Substitutions in a two-helix minibinder against a CSN8/PSMD8/EIF3K domain-containing protein

The target is a CSN8/PSMD8/EIF3K domain-containing protein from Aphidomorpha, of which the sequence here may be a single domain: MPSQNMISEPLDVSFVIEELENDEIQEGCLTAEQYTKLFSAYLYTNELCAAKFLWRRVPEPVKADPELHKVWSIGKALWTKHYTQAYELIDCKWSSVLEPIMVAIKRRIQQDTLKFISMHYENIQLDKFQTFMGVDKEQAERIVESEGWTCRNGYVLPIAINEPDLGLGGSQEILDRLVTLSSFTSYIEN
The starting binder is a 65-residue minibinder: MRRRRRTADELNEEIAMFLARALRFARRALRLAEENPAKAEKYRARLRRYFEIFFEWLEDDDDDR

Predicted structure:
Amino acid sequence: MPSQNMISEPLDVSFVIEELENDEIQEGCLTAEQYTKLFSAYLYTNELCAAKFLWRRVPEPVKADPELHKVWSIGKALWTKHYTQAYELIDCKWSSVLEPIMVAIKRRIQQDTLKFISMHYENIQLDKFQTFMGVDKEQAERIVESEGWTCRNGYVLPIAINEPDLGLGGSQEILDRLVTLSSFTSYIEN
Amino acid sequence: MRRRRRTADELNEEIAMFLARALRFARRALRLAEENPAKAEKYRARLRRYFEIFFEWLEDDDDDR
């Protein structure tokens, strides 16, 4: 995702997330349509933990909505790493509101997968590469060529990318955040 | 299929996600309470429920619901 921004088009996802989260607080719950949009936005931003937590907040009667449940099924496939199932669900027919979001989700997953493979594999079998990317053999070979990678003897050899610094997210940082949140708990109790 | 416990990394990611969102949720709830004092207890209760759902989630070691 080398783009300078993720929010410059009609799919301004950060704005959508912020507005829907604010609406949830203000109204107490959302409609099925609103939950579907928020869930889809979390999938697009790869905030799978937020999506899981959202599902726990959705009222049980609302979970029965067919389109919302279908978006949930995509999320479930993603965090259980069932890539083939995720791609099949994304490639289904969707409403005109959701269709462009689903296209964007697929593109983002494919880009993240390319980065993951380049960082973690010296080589990968072509058929496994196809599964991870959700593409057929011809498409896979085109992607390999366009990335400048090598494909030979049924294996894809990525150009290695050094992993960025992992940062300092440790247990002390988590503890500091919990202490900060404790100042808000007195507001809850009052 | 398999039954799997959260790894430490998964748990840390869940807590980090919650802390970031809980802070935004709390700030918004506080602002709404200031703008509409008559509904302040309503917003307080919503924030309380938000925390309750997360702590219930932390106690649940099944990731596949």

The site on the target is mostly helical and mixes three kinds of surface. One part is acidic, with Glu18, Glu21, Glu24, Glu27 and Glu47. Another is basic, with Lys52, Arg56, Arg57, Lys76 and Arg177. Between and beside them lie hydrophobic and aromatic residues: Ile25, Phe53, Leu181, Phe184, Tyr187 and Ile188. The binder covers this site with two helices and a charged C-terminal tail. Every structure and every effect on binding described here comes from computation; none has been measured in the laboratory. Each mutant is built on the running best and compared with it.

The first mutant carries methionine in place of Leu19 and histidine in place of Asp60. It is inferior to the starting design by the score. On helix 1, Met19 keeps all of Leu19's packing, against the target's Arg177, Leu178 and Leu181. In the tail, Asp60 forms a salt bridge with the target's Arg56, and His60 makes no steady contact. The binder's Asp63 also loses its salt bridge with the target's Lys52. The lost negative charge beside a basic patch is the likelier cost, though the two substitutions are not separated.

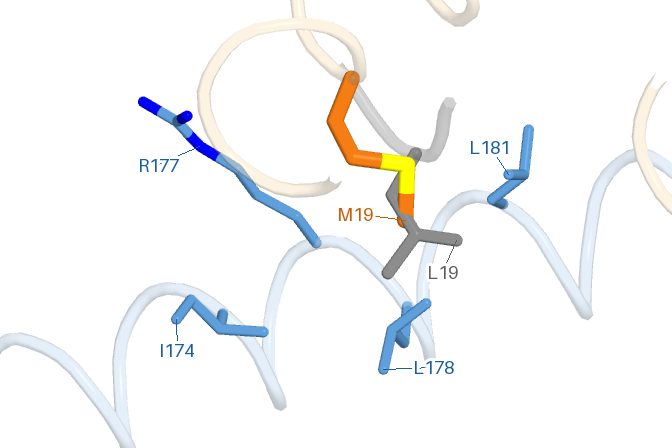
Methionine in place of the binder's Leu19, with the target's Ile174, Arg177, Leu178 and Leu181 in blue, the old side chain in gray and the new one in orange. These views use one predicted model apiece and draw its polar contacts as dashes; the text goes by what most predictions agree on, which may be fewer bonds.

The next mutant places phenylalanine at Tyr43, isoleucine at Arg44 and valine at Ile53, all on helix 2. It markedly underperforms the running best in silico. Phe43 holds the target's Gln26 and adds Ile25. Ile44, however, loses Arg44's packing on the target's Tyr187 and Ile188, and the shorter Val53 loses Phe53 while keeping Arg56 and Arg57. The pose shifts, and the binder's Met17 leaves the target's Ala50 and Phe53. The loss of packing probably outweighs the small gain at position 43.

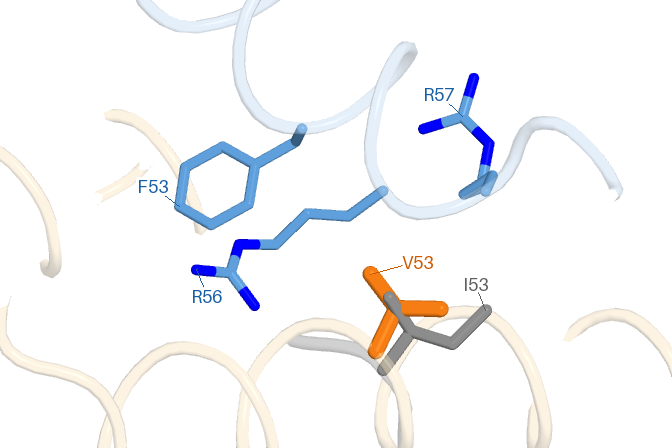
Valine in place of the binder's Ile53, with the target's Phe53, Arg56 and Arg57.

Phenylalanine in place of Tyr50 and tyrosine in place of Arg65 make up the third mutant, and the modelled interface deteriorates sharply. Phe50 retains Tyr50's packing on the target's Phe53 and Arg57. Tyr65 removes a positive charge lying close to the target's Arg56 and packs on Lys76 and Thr80 instead, which looks favorable in isolation. Yet the pose shifts, and the binder's Met17 loses the target's Cys49, Ala50 and Phe53. That lost packing may explain the result, but neither substitution accounts for it directly.

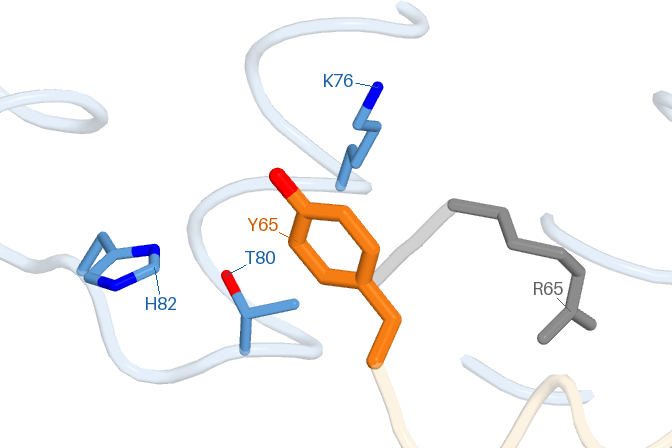
Tyrosine in place of the binder's Arg65, with the old binder laid onto the new pose and the target's Lys76, Thr80 and His82 shown.

Tyrosine in place of Trp57, at the end of helix 2, is combined with proline in place of Asp61 in the tail. This mutant outperforms the running best in silico and replaces it. Tyr57 keeps the target's Arg56 but gives up Lys52 and Phe53, while Pro61 makes only slight contact with Lys52 and Arg56. As the pose shifts, the binder's Glu14 gains a salt bridge with the target's Lys52, and Phe18 packs on the same lysine. This pairing of opposite charges may contribute to the gain, which cannot be assigned to either substitution alone.

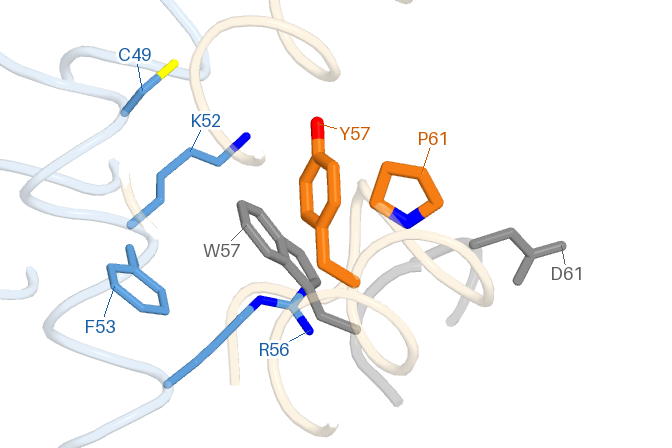
Tyrosine in place of the binder's Trp57 and proline in place of Asp61, with the target's Cys49, Lys52, Phe53 and Arg56.

Lysine then replaces both Glu14 and Arg28 on helix 1. The mutant is far inferior by the score, and the running best stands. Glu14 pairs with the target's Lys52, whereas Lys14 packs on Trp79. Arg28 bridges to the target's Glu21 and packs on Ile25; Lys28 bridges to Glu18 instead. The binder's Phe18 also loses the target's Lys52 and Arg56. A positive charge at position 14 is probably a poor match for a neighbourhood containing Lys52.

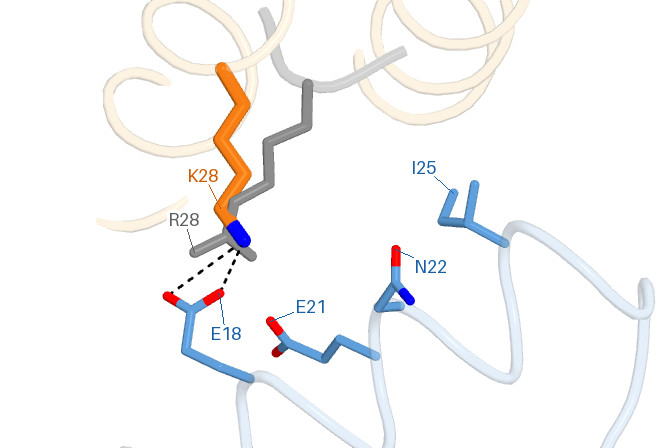
Lysine in place of the binder's Arg28, with the target's Glu18, Glu21, Asn22 and Ile25.

The next mutant has alanine in place of Met17, leucine in place of Phe25 and isoleucine in place of Arg44. It underperforms the running best by a wide margin in silico. Ala17 no longer reaches the target's Cys49. Leu25 holds Glu21 and Ile25 but loses Phe53 and Arg57, and Ile44 loses a slight contact with Tyr187. Elsewhere, the binder's Leu23 and Tyr50 lose aromatic partners on the target. Smaller side chains at positions 17 and 25 plausibly leave the interface less well filled, but the three effects are not resolved.

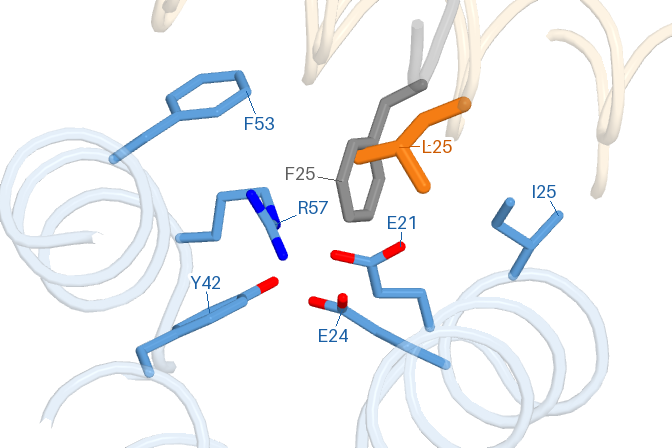
Leucine in place of the binder's Phe25, with the target's Glu21, Glu24, Ile25, Tyr42, Phe53 and Arg57.

Glutamate in place of Arg21, arginine in place of Lys39 and methionine in place of Phe51 come together in the following mutant. It is superior by the score and becomes the running best. Glu21 exchanges a salt bridge with the target's Glu47 for a like charge close to it, while still packing on Ala50 and Phe53. Arg39 lightly touches the target's Gln26. Met51 keeps Ile188 but loses Leu181 and Phe184. These contacts do not explain the improvement, and no single substitution can be credited.

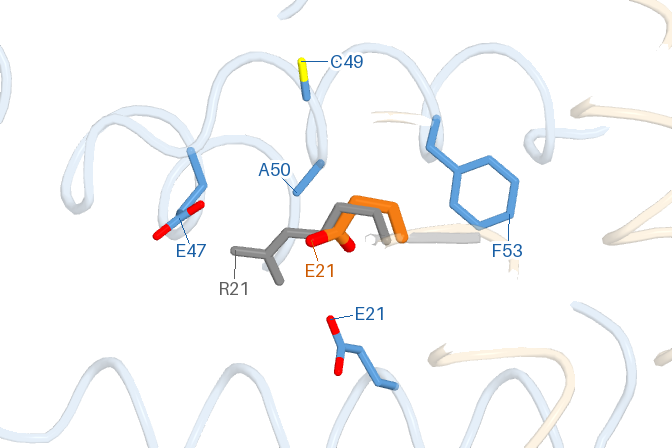
Glutamate in place of the binder's Arg21, with the target's Glu21, Glu47, Cys49, Ala50 and Phe53.

Three helix 1 substitutions follow: valine in place of Met17, tyrosine in place of Phe18 and glutamine in place of Leu32. The mutant is level with the running best, which is retained. Val17 still packs on the target's Cys49, and Tyr18 keeps Lys52 and Phe53 while losing Arg56. Gln32 trades packing on Ile25 for a hydrogen bond to Gln26. The retained packing and the new polar contact may roughly offset what is lost.

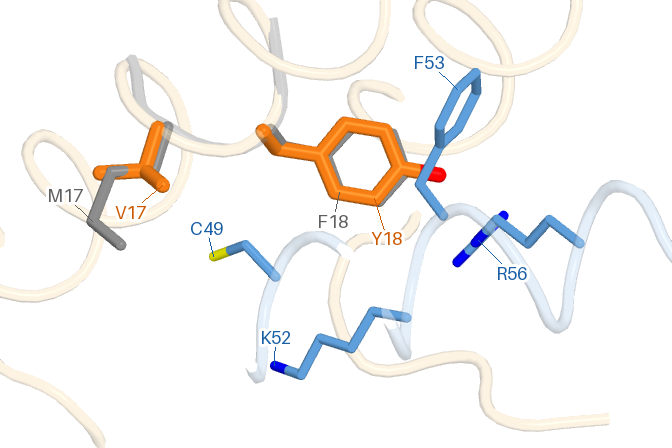
Tyrosine in place of the binder's Phe18 and valine in place of Met17, with the target's Cys49, Lys52, Phe53 and Arg56.

With leucine in place of Asn12 and tryptophan in place of Arg46, the modelled interface deteriorates severely. Leu12 gains packing on the target's Ile174, where Asn12 has no steady contact. On helix 2, the side chain of Arg46 hydrogen-bonds to the backbone of the target's Ile25 and Glu27. Trp46 loses both bonds, although it packs on Glu24, Ile25 and Gly28. Its uncharged, largely hydrophobic side chain is probably a poor substitute for arginine on this acidic, polar stretch.

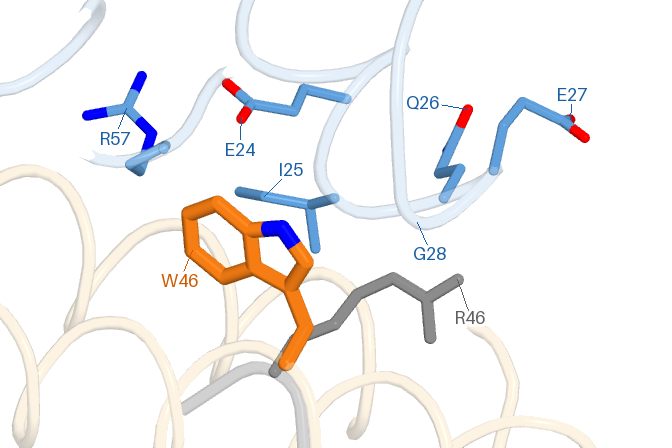
Tryptophan in place of the binder's Arg46, with the target's Glu24, Ile25, Gln26, Glu27, Gly28 and Arg57.

Alanine in place of Asn12 joins leucine in place of Phe25 and isoleucine in place of Arg44. This mutant, too, is far inferior to the running best by the score. Position 12 has no steady contact before or after. Leu25 loses all of Phe25's packing on the target's Glu21, Ile25, Phe53 and Arg57, and Ile44 loses Tyr187. The pose shifts, and the binder's Phe18 leaves Lys52 and Arg56. The lost packing at positions 25 and 44 is the likelier source of the decline, with their shares unresolved.

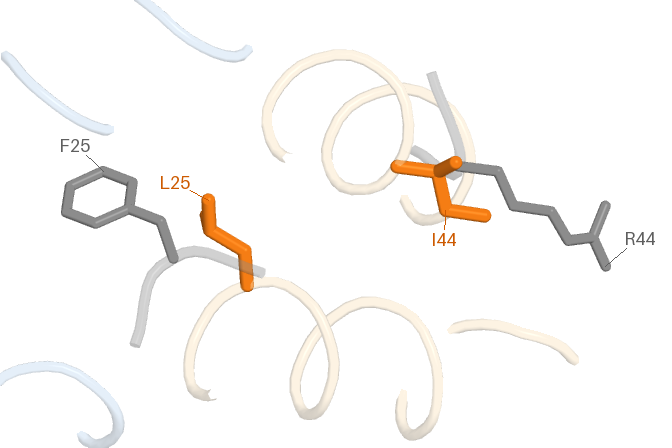
Leucine in place of the binder's Phe25 and isoleucine in place of Arg44, with the old binder laid onto the new pose and no target residue close enough to be drawn.

Leucine in place of Phe25 recurs, now with methionine in place of Phe18 and phenylalanine in place of Tyr43. By the score, this mutant matches the running best, which is not replaced. Met18 keeps the target's Lys52 and Phe53 and exchanges Arg56 for Cys49. Leu25 loses Ile25 but retains Glu21, Phe53 and Arg57, while Phe43 keeps Gln26 and adds Ile25. All three new side chains remain hydrophobic, which may be why the shifted pose preserves most of the packing.

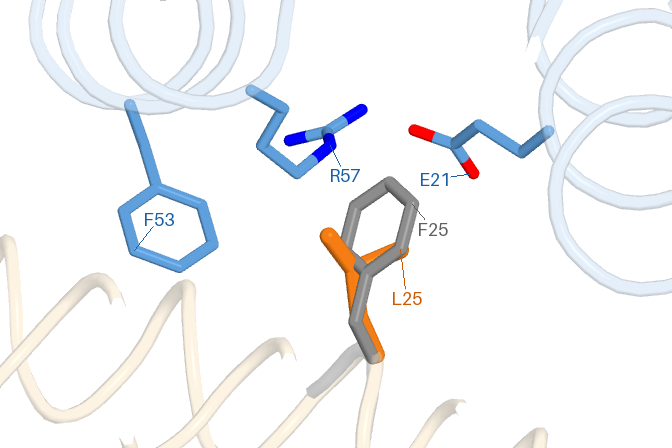
Leucine in place of the binder's Phe25, with the old binder laid onto the new pose and the target's Glu21, Phe53 and Arg57 shown.

Aspartate in place of Ala20, methionine in place of Ala22 and tyrosine in place of Phe25 give a mutant that falls far short of the running best in silico. Asp20 adds a salt bridge with the target's Arg177, and Met22 adds packing on Leu181. Tyr25, by contrast, makes only light contact and loses Phe53. The pose shifts, and the binder's Glu14 loses its salt bridge with the target's Lys52. The gains at positions 20 and 22 evidently do not compensate; the added polarity at position 25 may be part of the cost.

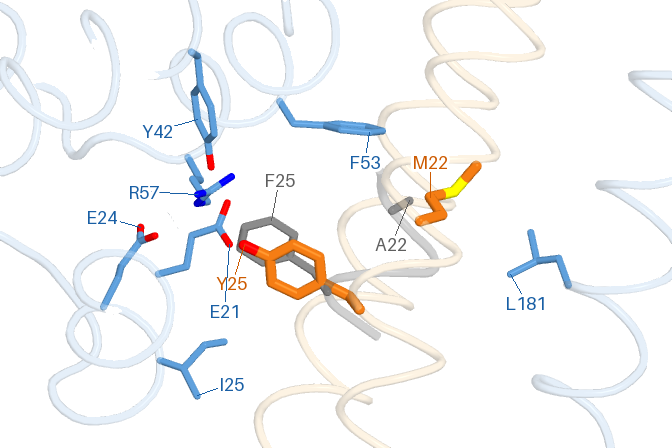
Tyrosine in place of the binder's Phe25 and methionine in place of Ala22, with the target's Glu21, Glu24, Ile25, Tyr42, Phe53, Arg57 and Leu181.

Tyrosine in place of Phe25 is next paired with threonine in place of Leu47. The mutant is again far inferior by the score. Its predicted placement is too uncertain for new contacts to be read. In the running best, Phe25 packs on the target's Glu21, Ile25, Phe53 and Arg57, and Leu47 packs on Phe184 and Tyr187. Threonine is smaller and more polar than leucine, so it probably suits that aromatic surface less well.

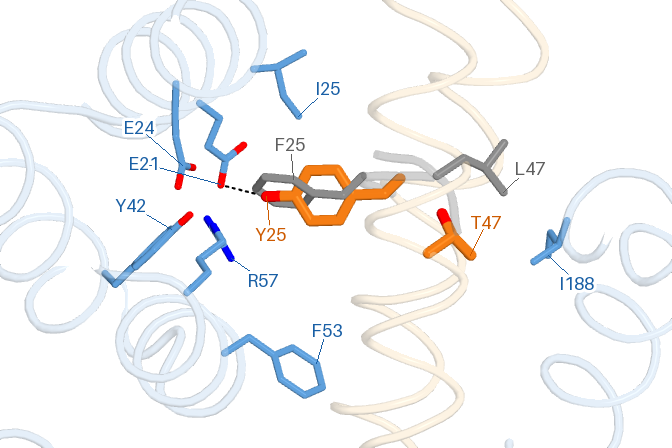
Tyrosine in place of the binder's Phe25 and threonine in place of Leu47, with the target's Glu21, Glu24, Ile25, Tyr42, Phe53, Arg57 and Ile188.

Proline in place of Arg28, isoleucine in place of Lys42 and lysine in place of Tyr57 produce another steep deterioration of the modelled interface. Pro28 loses the salt bridge with the target's Glu21 and the packing on Ile25, leaving a slight contact with Asn22. Ile42 loses a slight contact with Gln26. Lys57 packs on Lys52 and Arg56 but places a like charge beside both. The substitutions at positions 28 and 57 thus both run against the local charge, a likely but unseparated cause.

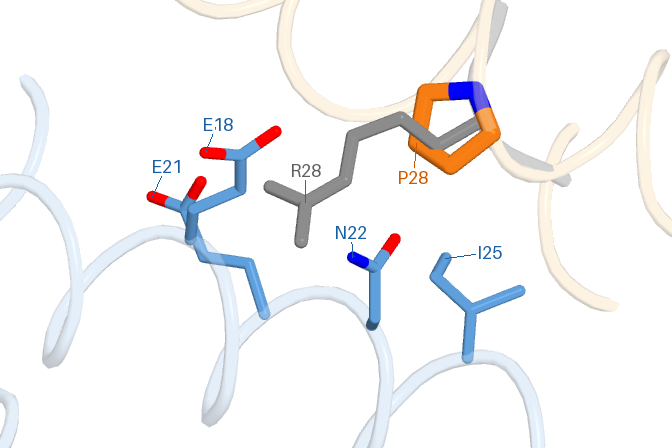
Proline in place of the binder's Arg28, with the target's Glu18, Glu21, Asn22 and Ile25.

Serine in place of Ala20 and isoleucine in place of Leu47 yield a mutant on a par with the running best, which stays in place. Ser20 loses packing on the target's Arg177, and Ile47 has no steady contact where Leu47 packs on Phe184 and Tyr187. The binder's Glu21 gains packing on Cys49, but Tyr50 loses Ile25. The contacts do not explain why so little changes by the score.

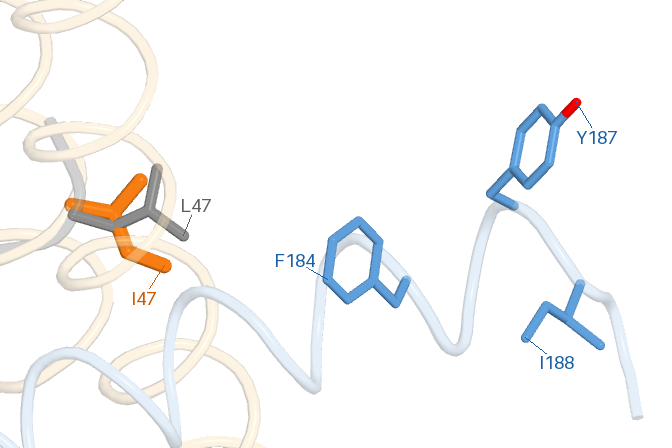
Isoleucine in place of the binder's Leu47, with the target's Phe184, Tyr187 and Ile188.

Tyrosine in place of Leu19, glutamine in place of Arg28 and glutamate in place of Tyr57 are combined next. The mutant greatly underperforms the running best in silico. Tyr19 loses the target's Leu181. Gln28 hydrogen-bonds to Asn22 and the backbone of Glu18 but gives up the salt bridge with Glu21. Glu57 gains salt bridges with Lys52 and Arg56, yet the pose shifts and the binder's Glu14 loses its own bridge to Lys52. Favorable charge at position 57 is evidently not enough to offset the other losses.

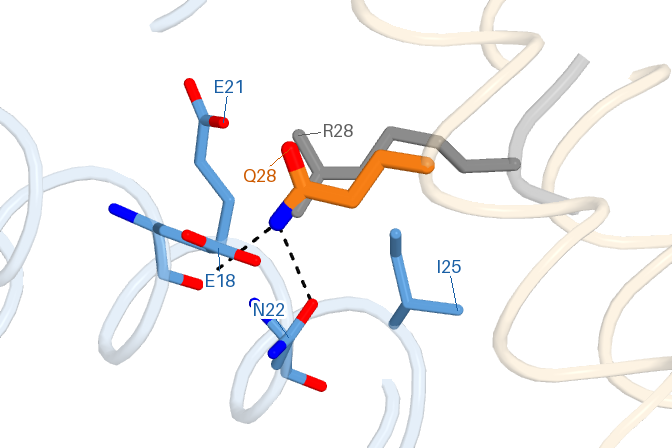
Glutamine in place of the binder's Arg28, with the target's Glu18, Glu21, Asn22 and Ile25.

Leucine in place of Phe25 appears once more, with histidine in place of Tyr43 and glutamine in place of Arg48. The mutant is inferior by the score, though not drastically. Leu25 loses the target's Ile25 but keeps Glu21, Phe53 and Arg57. His43 retains Gln26 and gains Ile25, while Gln48 loses Ile188. The pose shifts, and the binder's Arg46 loses its hydrogen bond to the backbone of Ile25. Reduced packing may account for the decline, but no one substitution is isolated.

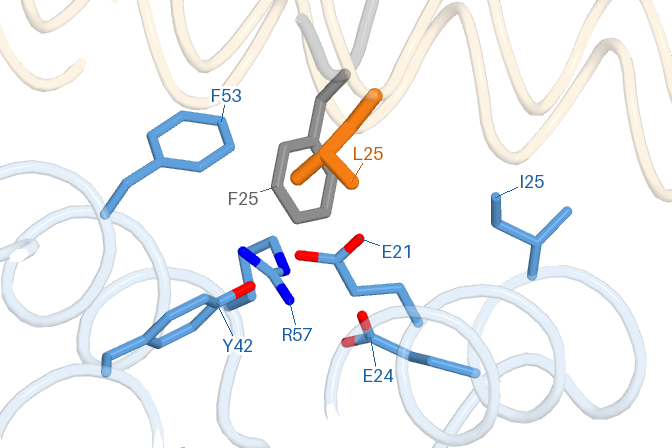
Leucine in place of the binder's Phe25, with the target's Glu21, Glu24, Ile25, Tyr42, Phe53 and Arg57.

Tryptophan in place of Ala20 and phenylalanine in place of Leu47 give a mutant that is far inferior to the running best by the score. The model does not place it with confidence, so its contacts cannot be interpreted. In the running best, Ala20 packs on the target's Arg177 and Leu47 on Phe184 and Tyr187. Both replacements are larger, and they may not fit the space available.

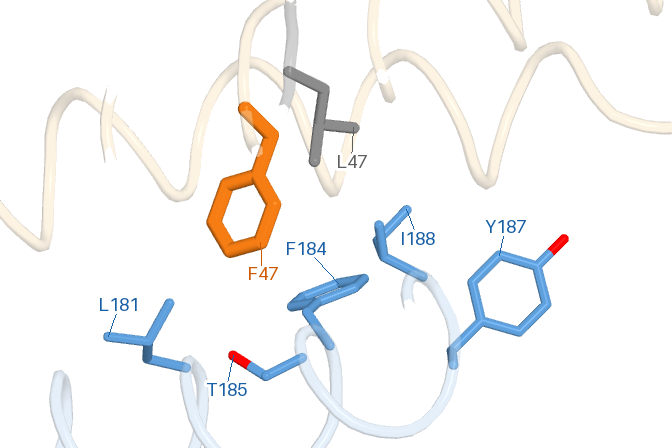
Phenylalanine in place of the binder's Leu47, with the target's Leu181, Phe184, Thr185, Tyr187 and Ile188.

The overall best is therefore the mutant that introduces Glu21, Arg39 and Met51 on top of Tyr57 and Pro61. Its interface is predicted with confidence, and it is superior to the starting design by the score: MRRRRRTADELNEEIAMFLAEALRFARRALRLAEENPARAEKYRARLRRYMEIFFEYLEDPDDDR

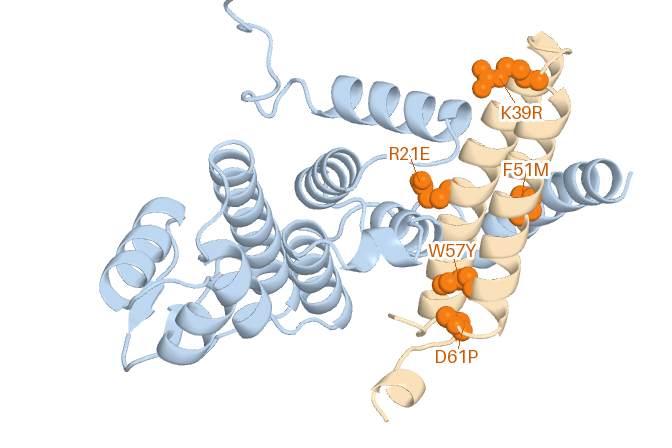
The whole final complex, with the target in pale blue, the binder in pale orange and the side chains that differ from the starting design as orange spheres.

Taken together, the predictions favor a binder that matches each part of this target with a different chemistry. Against the acidic stretch, they favor arginine at positions 28 and 46. Lysine, glutamine and proline at position 28 all occur in far inferior mutants, as does tryptophan at position 46. Against the target's Lys52, they favor an acidic residue at position 14. Acidic residues also suit the tail, where Asp64 forms a salt bridge with the target's Lys76.

The center calls for hydrophobic side chains. Phe25 is the safest choice at its position: leucine ranges from level to far inferior depending on its partners, and tyrosine is far inferior in both of its combinations. Position 18 appears more tolerant, since tyrosine and methionine both occur in mutants level with the running best. At position 17, valine is tolerated in one combination, while alanine appears in a far inferior one. Near the target's Phe184 and Tyr187, position 47 favors leucine or isoleucine over threonine or phenylalanine, and Arg44 is best kept, as isoleucine there is far inferior in all three of its combinations. Tyrosine at position 57 belongs to an improved mutant, while lysine and glutamate there belong to far inferior ones.

What to avoid, then, is positive charge beside Lys52 and Arg56, loss of arginine from the acidic stretch, and polar or oversized replacements at the packed positions. Most of these substitutions are tested only in company, so each lesson remains a computed tendency rather than an established rule.